# Antibody Fv designs against a GIY-YIG nuclease family protein

A glutamate on a β-strand of the target faces an arginine, a lysine and an aspartate of the starting antibody, making a charged focus for the site. The target is a GIY-YIG nuclease family protein from the Bacteroidota/Chlorobiota group, possibly a single domain of it. All structures and binding effects described here are inferred by computation rather than observed.

Target sequence: MFSVYILQSESTGTYYVGQTQDVHKRLLRHNAGGSPSTRAARPWTLKYHKEFTTRSEAVKAERYIKRQKSHQFIQKVIEEGLQIVRGSRHPDAIGT

Starting Fv: VH: QVQLVQSGAELKKPGSSVKVSCKASGYTFTNYDINWVKQAPGQGLEWIGRIFIRNGYAHYNQDFKDKATLTVDKSTNTAYMELSSLRSEDTAVYYCARKRNVRFADWGQGTLVTVSS VL: DIQMTQSPSTLSASVGDRVTITCKASENLEKILSWYQQKPGKAPKLLIYGASKLHTGVPSRFSGSGSGTDFTLTISSLQPDDFATYYCGQLISRNPTFGQGTKVEVK

This is the structural model for those sequences.
């Protein structure tokens, strides 16, 4: 299994989007300071994850969310889940 | 509104098999996996496995790998669990549940499977 | 697999009592723990997720706390509708697991 996941910083409120084979271990690694990109804004809370059976799907989902560059879009994913967007111009878009 | 409606109670003899259904409505069926949970009489909750609806891939608890088979029919929005080689310890209520993020927010009403000689 | 241990296994209480149930995990869950209520003959119902967040429609007398390995469910003033069995559960690992349950029964 492969996951796309969204973390929120408890100190800054900013979001981090990633993909992994083990969201539990990855969350612990982020909060232990094992990743430079998330170290300064620790601690992080897991707000969303979605599992896929292929890495390609998880990577596409990660890219899709990141390319929106929108705090509001991330909040929508957290509340409603990642959805298939019909007619998306982005070839990497993944439905939920 | 999300609903998971399970098939009715089953009375089975040892050595036979049973197939429990879980019909989903109120959401896009392919967007969420379906999980199955066993509760033996007077006992707690035990996770059996889950099925990814898009491709029919199933992931099992090791304890159930040789007992349960999970399948799905996307055309009817229905997930299935088949239990093989039934024994008395398979007597339980079986639930389907939809995982939303990291929680089971939606549950079927349960299916009692009774195995007796 | 992540083992979940609840305490107590059974507790007797009266309407109006403050009830506390604990859950201990064998691994650090951060705050990713849920509580479920189950009445006889009924499916479990989600009460609390993320250790402390109330699921929609859950009365405010229910609260949850904890992080890491130690978690608590509290019922501030027990009501007749609250006599039930309570389970903690984690879905953050690849194999979901539940505590063995805590039955809250009439004293």
């Amino acid at each position: 299994m492969f996951s796309v996941y969204i973390l929120q910083s408890e100190s800054t409120g900013t979001y981090y989007v990633g993909q992994t084979q083990d969201v539990h271990k990855r969350l612990l690694r982020h909060n232990a300071g094992g990743s430079p990109s998330t170290r300064a804004a620790r601690p992080w809370t897991l707000k969303y994850h979605k599992e896929f059976t292929t890495r390609s799907e998880a990577v596409k989902a990660e890219r899709y969310i990141k390319r929106q560059k929108s705090h509001q879009f991330i909040q929508k994913v957290i509340e409603e889940g990642l959805q298939i967007v019909r007619g998306s111009r982005h070839p990497d878009a993944i439905g939920t | 509104q999300v609903q998971l409606v399970q098939s009715g109670a089953e009375l089975k003899k040892p050595g036979s098999s049973v197939k429990v259904s879980c019909k989903a409505s109120g959401y896009t069926f392919t967007n969420y996996d379906i999980n199955w949970v066993k509760q033996a009489p007077g006992q707690g909750l035990e996770w059996i496995g889950r099925i990814f609806i898009r491709n029919g891939y199933a992931h099992y608890n090791q304890d159930f790998k040789d007992k349960a088979t999970l399948t799905v029919d996307k055309s009817t929005n229905t997930a299935y669990m088949e239990l093989s080689s039934l024994r008395s310890e398979d007597t339980a209520v079986y639930y389907c549940a939809r995982k939303r993020n990291v929680r089971f927010a939606d549950w079927g009403q349960g299916t009692l499977v009774t195995v007796s000689s | 697999d992540i083992q979940m241990t609840q305490s107590p296994s059974t507790l007797s209480a009266s309407v109006g009592d403050r009830v506390t149930i604990t859950c201990k995990a064998s691994e650090n869950l951060e705050k990713i723990l849920s509580w479920y209520q189950q009445k006889p003959g009924k499916a479990p119902k989600l009460l609390i997720y993320g250790a402390s967040k109330l699921h929609t429609g859950v009365p405010s007398r229910f609260s949850g706390s904890g992080s890491g390995t130690d978690f608590t469910l509290t019922i501030s003033s027990l009501q007749p509708d609250d006599f039930a069995t309570y389970y903690c559960g984690q879905l953050i690992s690849r194999n979901p697991t539940f505590g063995q349950g805590t039955k809250v029964e009439v004293k």

H: and L: mark heavy- and light-chain residues, numbered sequentially along each chain; unprefixed residues belong to the target. The heavy chain covers the strand bearing that glutamate, Glu51, while the light chain meets the helix around Leu27. Each design is compared with the parent, the best design up to that point.

## 1. H:p.Asn31Phe/H:p.Tyr32Ile

With H:p.Asn31Phe/H:p.Tyr32Ile in CDR-H1, predicted binding is greatly reduced. In the parent, H:Asn31 hydrogen-bonds to Gln83 and, through its backbone, to Lys50, while H:Tyr32 grazes Glu80 and Gln83. Both replacements lack polar groups, but the variant has no reliable pose, so neither can be singled out.

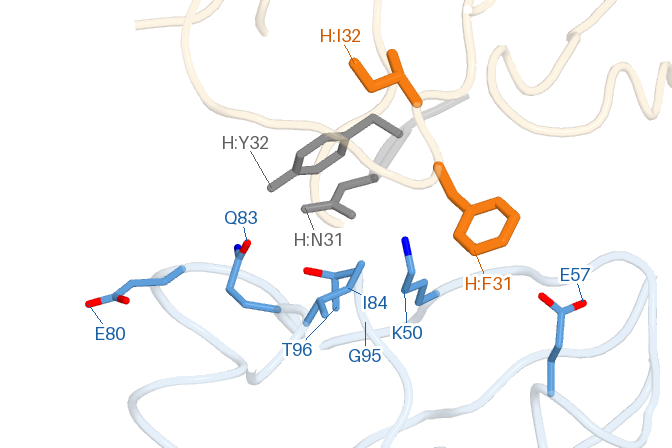
H:p.Asn31Phe/H:p.Tyr32Ile laid onto the parent's pose near Lys50, Glu80 and Gln83, with old side chains gray, new ones orange and target residues blue. In every panel, a dashed line is a polar contact in that particular model; the text follows the consensus of the predictions, so the two can differ.

## 2. H:p.Tyr32Leu

On its own, H:p.Tyr32Leu is strongly disfavored by the calculation. Again the antibody cannot be placed with confidence. The tyrosine's faint contacts do not explain so large an effect; its ring may help shape CDR-H1, or its hydroxyl may suit the polar surroundings.

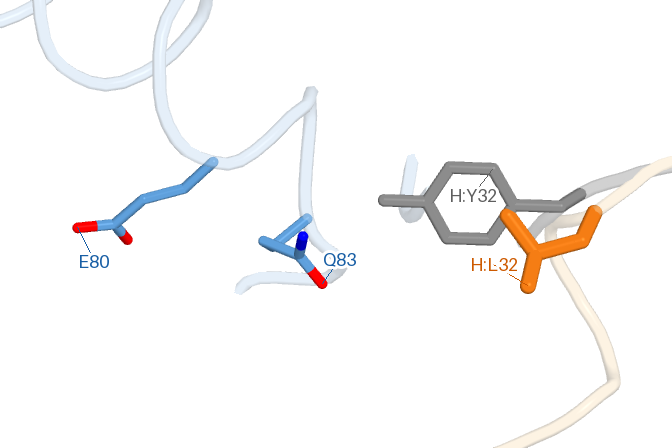
H:p.Tyr32Leu laid onto the parent's pose beside Glu80 and Gln83.

## 3. L:p.Arg94Lys

The CDR-L3 change L:p.Arg94Lys is predicted to bind better. Arginine brushes Met1 and Gln21, whereas lysine keeps the positive charge and brushes only Gln21. These marginal contacts offer no clear reason for the gain. This design becomes the parent.

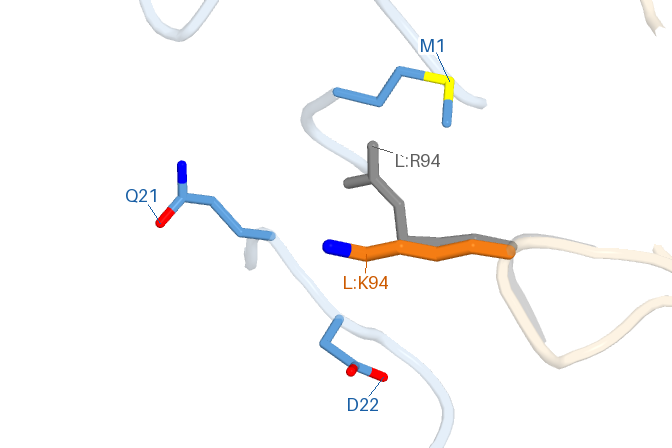
L:p.Arg94Lys near Met1, Gln21 and Asp22.

## 4. L:p.Glu30Val

L:p.Glu30Val, in CDR-L1, leaves predicted binding essentially unchanged. The glutamate lies against Leu27, Leu28 and Asn31 on the target's helix and hydrogen-bonds to Asn31. Valine retains only Leu27. Elsewhere, H:Arg54 gains a salt bridge to Glu57 and L:Ile92 trades Val23 for Leu46, which may offset the loss. The parent stays.

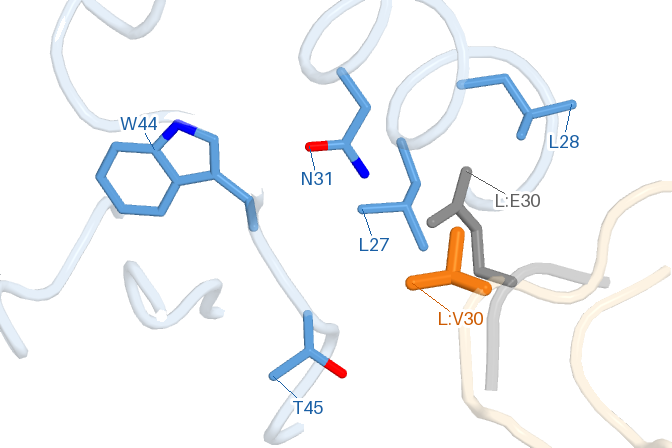
L:p.Glu30Val beside Leu27, Leu28 and Asn31.

## 5. H:p.Asn101Ser/L:p.Glu30Val

Predicted binding is also about the same with H:p.Asn101Ser/L:p.Glu30Val. H:Asn101, in CDR-H3, rests on Tyr48 and hydrogen-bonds to the strand backbone at Lys47 and His49. The shorter serine keeps only a bond to the His49 backbone, and H:Lys99 loses its bond to His49. L:Val30 again touches just Leu27. A smaller polar side chain appears adequate at H:101, but neither change is kept.

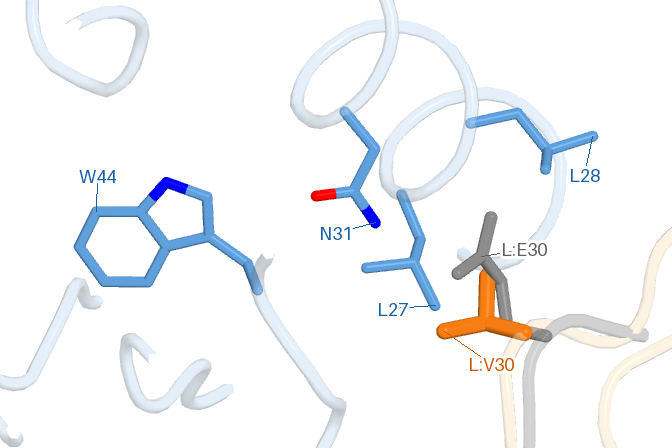
The L:p.Glu30Val change of this pair, with Leu27, Leu28, Asn31 and Trp44.

## 6. H:p.Asn31Asp/L:p.Ile92Val

The modelled interface deteriorates with H:p.Asn31Asp/L:p.Ile92Val. Aspartate preserves the backbone hydrogen bond to Lys50. In CDR-L3, L:Ile92 covers Val23 and His24, but valine, a carbon shorter, reaches only His24. Lost hydrophobic packing is a plausible cause, though the pair does not separate the changes.

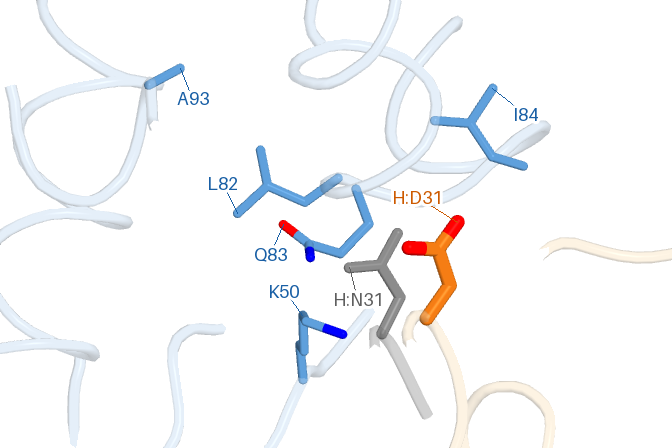
H:p.Asn31Asp near Lys50, Gln83 and Ile84.

## 7. L:p.Glu30Asp/L:p.Ile92Glu

L:p.Glu30Asp/L:p.Ile92Glu is predicted to bind much worse. L:Asp30 keeps Leu27 and the hydrogen bond to Asn31 but no longer packs against Leu28 or Asn31. L:Glu92 keeps His24 and loses Val23. A carboxylate beside this partly hydrophobic helix face may be costly to desolvate, although either change could contribute.

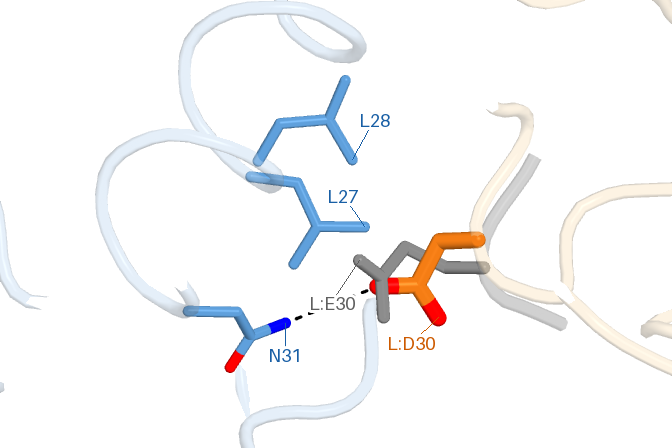
L:p.Glu30Asp against Leu27, Leu28 and Asn31.

## 8. H:p.Arg100Phe/L:p.Lys94Arg

The calculation favors H:p.Arg100Phe/L:p.Lys94Arg. In CDR-H3, arginine's hydrogen bond to the Glu79 backbone gives way to a phenyl ring lying against Glu80 and Gly81, where a helix ends. Glycine leaves the backbone exposed, which can suit a flat ring. The restored L:Arg94 makes no stable contact, and H:Lys99 loses its hydrogen bond to His49.

This design differs from the start only by H:Phe100, so the ring accounts for its advantage over the start. It becomes the parent.

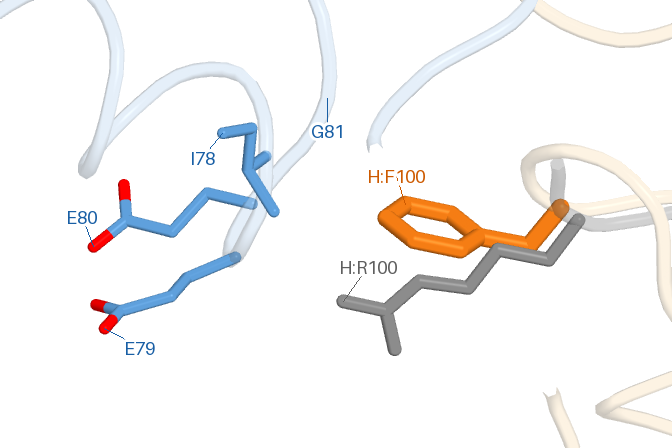
H:p.Arg100Phe beside Glu79, Glu80 and Gly81.

## 9. H:p.Arg50Phe/L:p.Glu30Gln

Predicted binding falls sharply with H:p.Arg50Phe/L:p.Glu30Gln. In CDR-H2, H:Phe50 exchanges the Glu51 salt bridge for packing on Met1, and H:Asn55 stops packing against Thr53. L:Gln30 keeps the glutamate's contacts, adding packing on Asn31 and a hydrogen bond to the Leu27 backbone. H:Asn31 and H:Asn101 also gain hydrogen bonds. Extra contacts evidently do not ensure a better prediction. The rigid ring may fit poorly near Glu51, but its effect is not isolated.

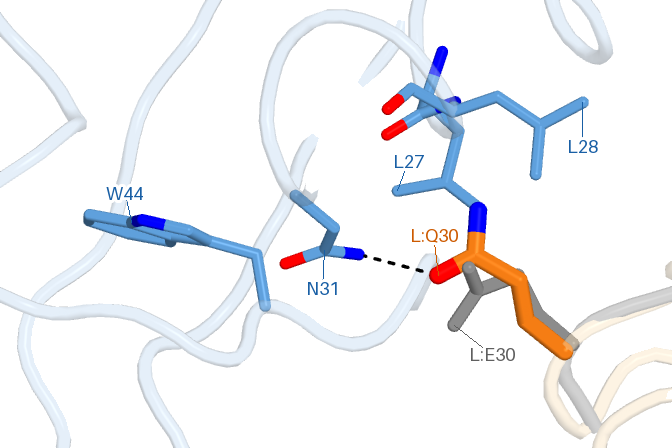
L:p.Glu30Gln with Leu27, Leu28 and Asn31.

## 10. L:p.Glu30Gly

L:p.Glu30Gly reduces predicted binding. Without a side chain, the position loses its packing on Leu27 and Leu28 and its hydrogen bond to Asn31. Since valine was tolerated, some bulk against Leu27 seems to matter more than charge. Glycine may also loosen the loop.

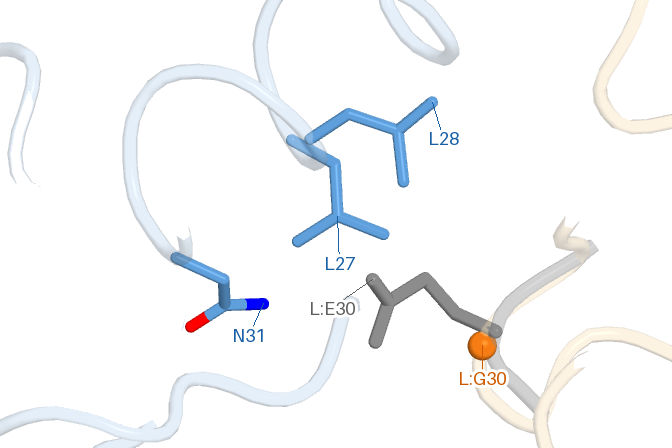
L:p.Glu30Gly opposite Leu27, Leu28 and Asn31.

## 11. H:p.Asn31Asp/H:p.Asn101Ser

With H:p.Asn31Asp/H:p.Asn101Ser, the modelled interface improves. H:Asp31 keeps the asparagine's backbone bond to Lys50 and its packing on Ile84. H:Ser101 gives up the bond to Lys47 but retains Tyr48 and the bond to the His49 backbone. Alongside it, H:Phe100 now reaches Tyr48 and H:Val102 reaches Leu46.

Serine may let CDR-H3 settle closer to the strand, and aspartate may complement the charge of Lys50. Neither is tested alone, so the credit is shared. Both pass into the new parent.

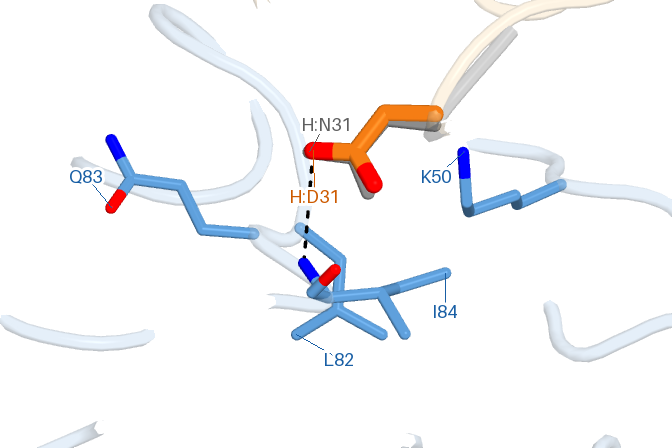
H:p.Asn31Asp with Lys50, Gln83 and Ile84.

## 12. H:p.Arg54Gln/H:p.Phe100Asp

H:p.Arg54Gln/H:p.Phe100Asp is heavily disfavored by the calculation. In CDR-H2, H:Arg54 lies against Ile84, whereas glutamine only skims Glu57. H:Asp100 loses the ring's packing on Tyr48, Glu80 and Gly81 and finds no lasting partner. The H:Asp31–Ile84 and H:Val102–Leu46 contacts also disappear, though L:Glu30 gains packing on Asn31. Replacing a ring with an acid near Glu79 and Glu80 probably hurts, but the glutamine may share the cost.

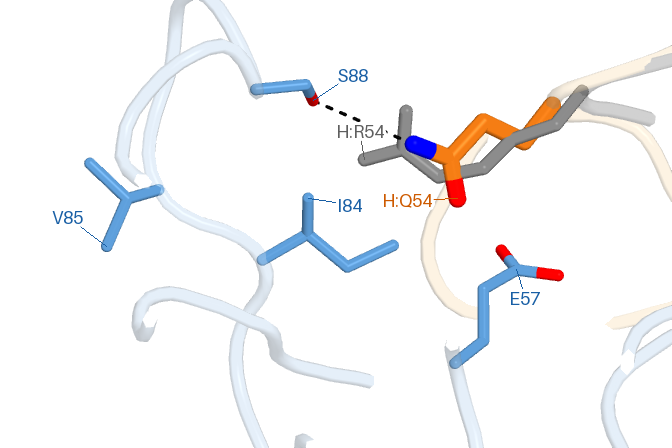
H:p.Arg54Gln near Glu57 and Ile84.

## 13. H:p.Asp31Lys

The charge reversal H:p.Asp31Lys is predicted to bind far worse. The antibody adopts a different pose, in which H:Lys31 touches Gln75 instead of Lys50 and Ile84. A long, positive side chain may be unwelcome beside Lys50.

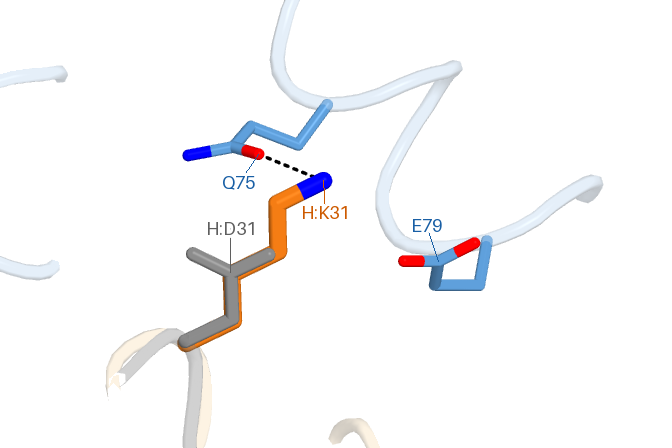
H:p.Asp31Lys near Gln75 and Glu79, with the parent laid onto the new pose.

## 14. H:p.Asp31Val/L:p.Asn28Tyr

Predicted binding is reduced by H:p.Asp31Val/L:p.Asn28Tyr. H:Val31 keeps the backbone bond to Lys50, but both it and H:Arg54 lose Ile84. In CDR-L1, L:Tyr28 preserves the asparagine's backbone bond to His24 and its packing on Leu28. Nearby, L:Glu30 loses Leu28 and its bond to Asn31, and approaches the like-charged Glu10. H:Tyr32 gains a hydrogen bond to Gln83. The larger ring may displace CDR-L1, but with losses on both chains the cause is uncertain.

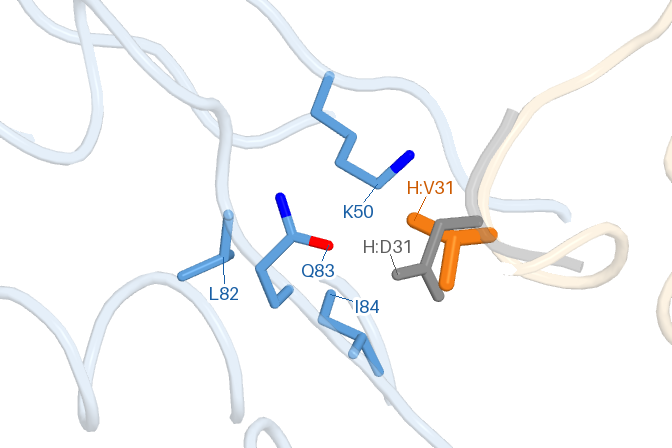
H:p.Asp31Val beside Lys50, Gln83 and Ile84.

## 15. H:p.Asp31Leu

H:p.Asp31Leu makes no appreciable difference to predicted binding. The backbone bond to Lys50 survives, while this position and H:Arg54 both lose Ile84. Neither the negative charge nor the Ile84 packing therefore appears essential. The parent keeps aspartate.

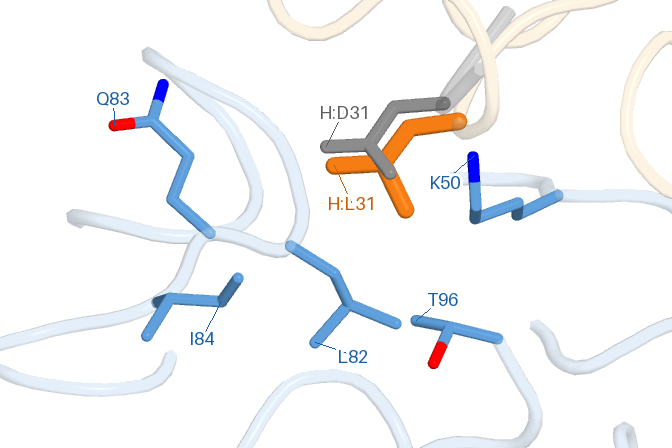
H:p.Asp31Leu near Lys50, Gln83 and Ile84.

## 16. H:p.Phe100Arg/L:p.Ile92Val

The modelled interface deteriorates markedly with H:p.Phe100Arg/L:p.Ile92Val. Arginine recovers its hydrogen bond to the Glu79 backbone but forfeits the ring's packing on Tyr48, Glu80 and Gly81. L:Val92 again loses Val23. Both losses may contribute, in keeping with designs 6 and 8.

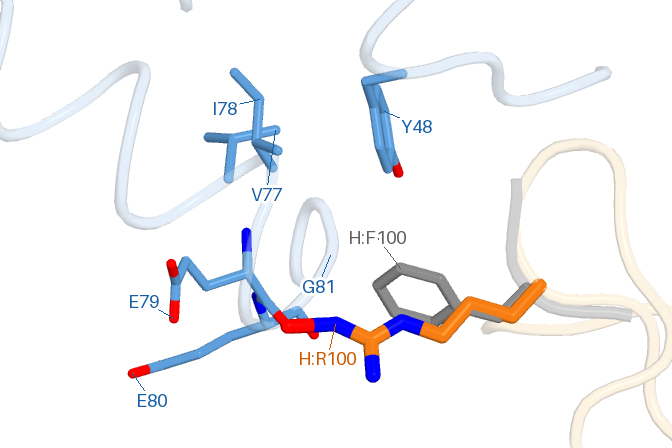
H:p.Phe100Arg with Tyr48, Glu79, Glu80 and Gly81.

## 17. H:p.Arg50Ile

With H:p.Arg50Ile, predicted binding holds roughly level. Isoleucine loses the Glu51 salt bridge and makes no persistent contact, but H:Asp33 is no longer close to Glu51, which may relieve repulsion. H:Phe52 gains packing on the target's Phe52, H:His59 replaces H:Tyr57 on Met1, and L:Arg94 bonds to the Gln21 backbone, while H:Asp31 loses Ile84. The salt bridge thus seems dispensable, and its loss alone is unlikely to explain design 9. The parent stays.

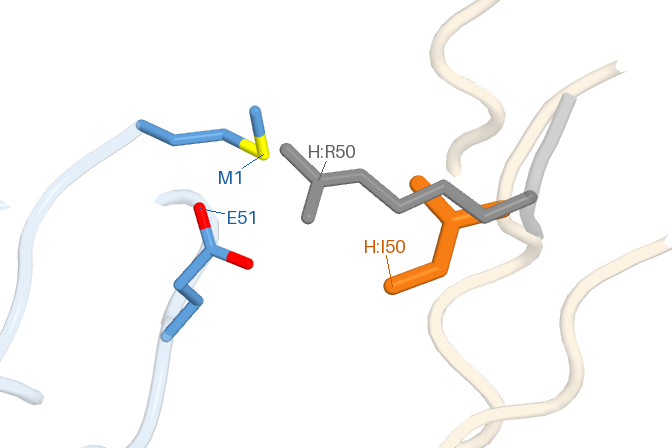
H:p.Arg50Ile beside Met1 and Glu51.

## What the predictions favor

Design 11 is the best overall. It carries H:p.Asn31Asp/H:p.Arg100Phe/H:p.Asn101Ser, has a confidently modelled interface, and is predicted to bind far better than the start.

Final Fv: VH: QVQLVQSGAELKKPGSSVKVSCKASGYTFTDYDINWVKQAPGQGLEWIGRIFIRNGYAHYNQDFKDKATLTVDKSTNTAYMELSSLRSEDTAVYYCARKFSVRFADWGQGTLVTVSS VL: DIQMTQSPSTLSASVGDRVTITCKASENLEKILSWYQQKPGKAPKLLIYGASKLHTGVPSRFSGSGSGTDFTLTISSLQPDDFATYYCGQLISRNPTFGQGTKVEVK

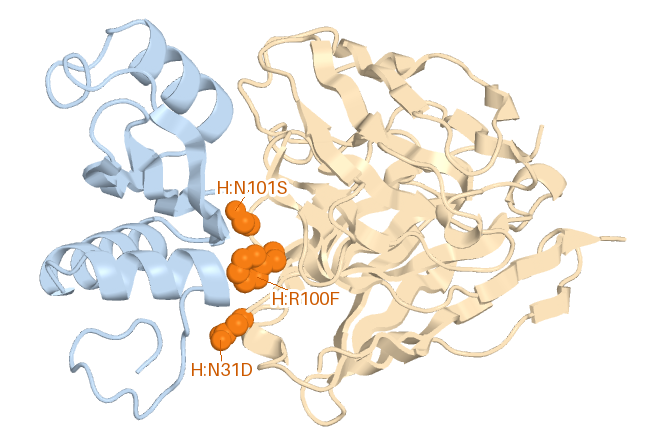
The final complex, with the target pale blue, the binder pale orange and side chains that differ from the start as orange spheres.

In CDR-H3, the predictions favor an aromatic ring at H:100 against Tyr48, Glu80 and Gly81. A small polar residue at H:101 fits beside it, bonding to the His49 backbone, while H:Val102 covers Leu46 and His49. In CDR-H1, they favor keeping H:Tyr32 and a residue at H:31 that preserves the backbone bond to Lys50, such as aspartate or leucine.

Glu51 pairs with H:Lys99 and H:Arg50, although isoleucine can replace the arginine. H:Phe52 and H:Tyr57 cover Met1 and Thr53, but are not varied here. On the helix, the predictions favor isoleucine at L:92, long enough to reach Val23, and a side chain at L:30 that packs against Leu27.

The clearest changes to avoid are leucine at H:32, lysine at H:31 and glycine at L:30. Charged residues at H:100, valine or glutamate at L:92, and phenylalanine at H:50 also look unfavorable, though that evidence comes largely from paired changes.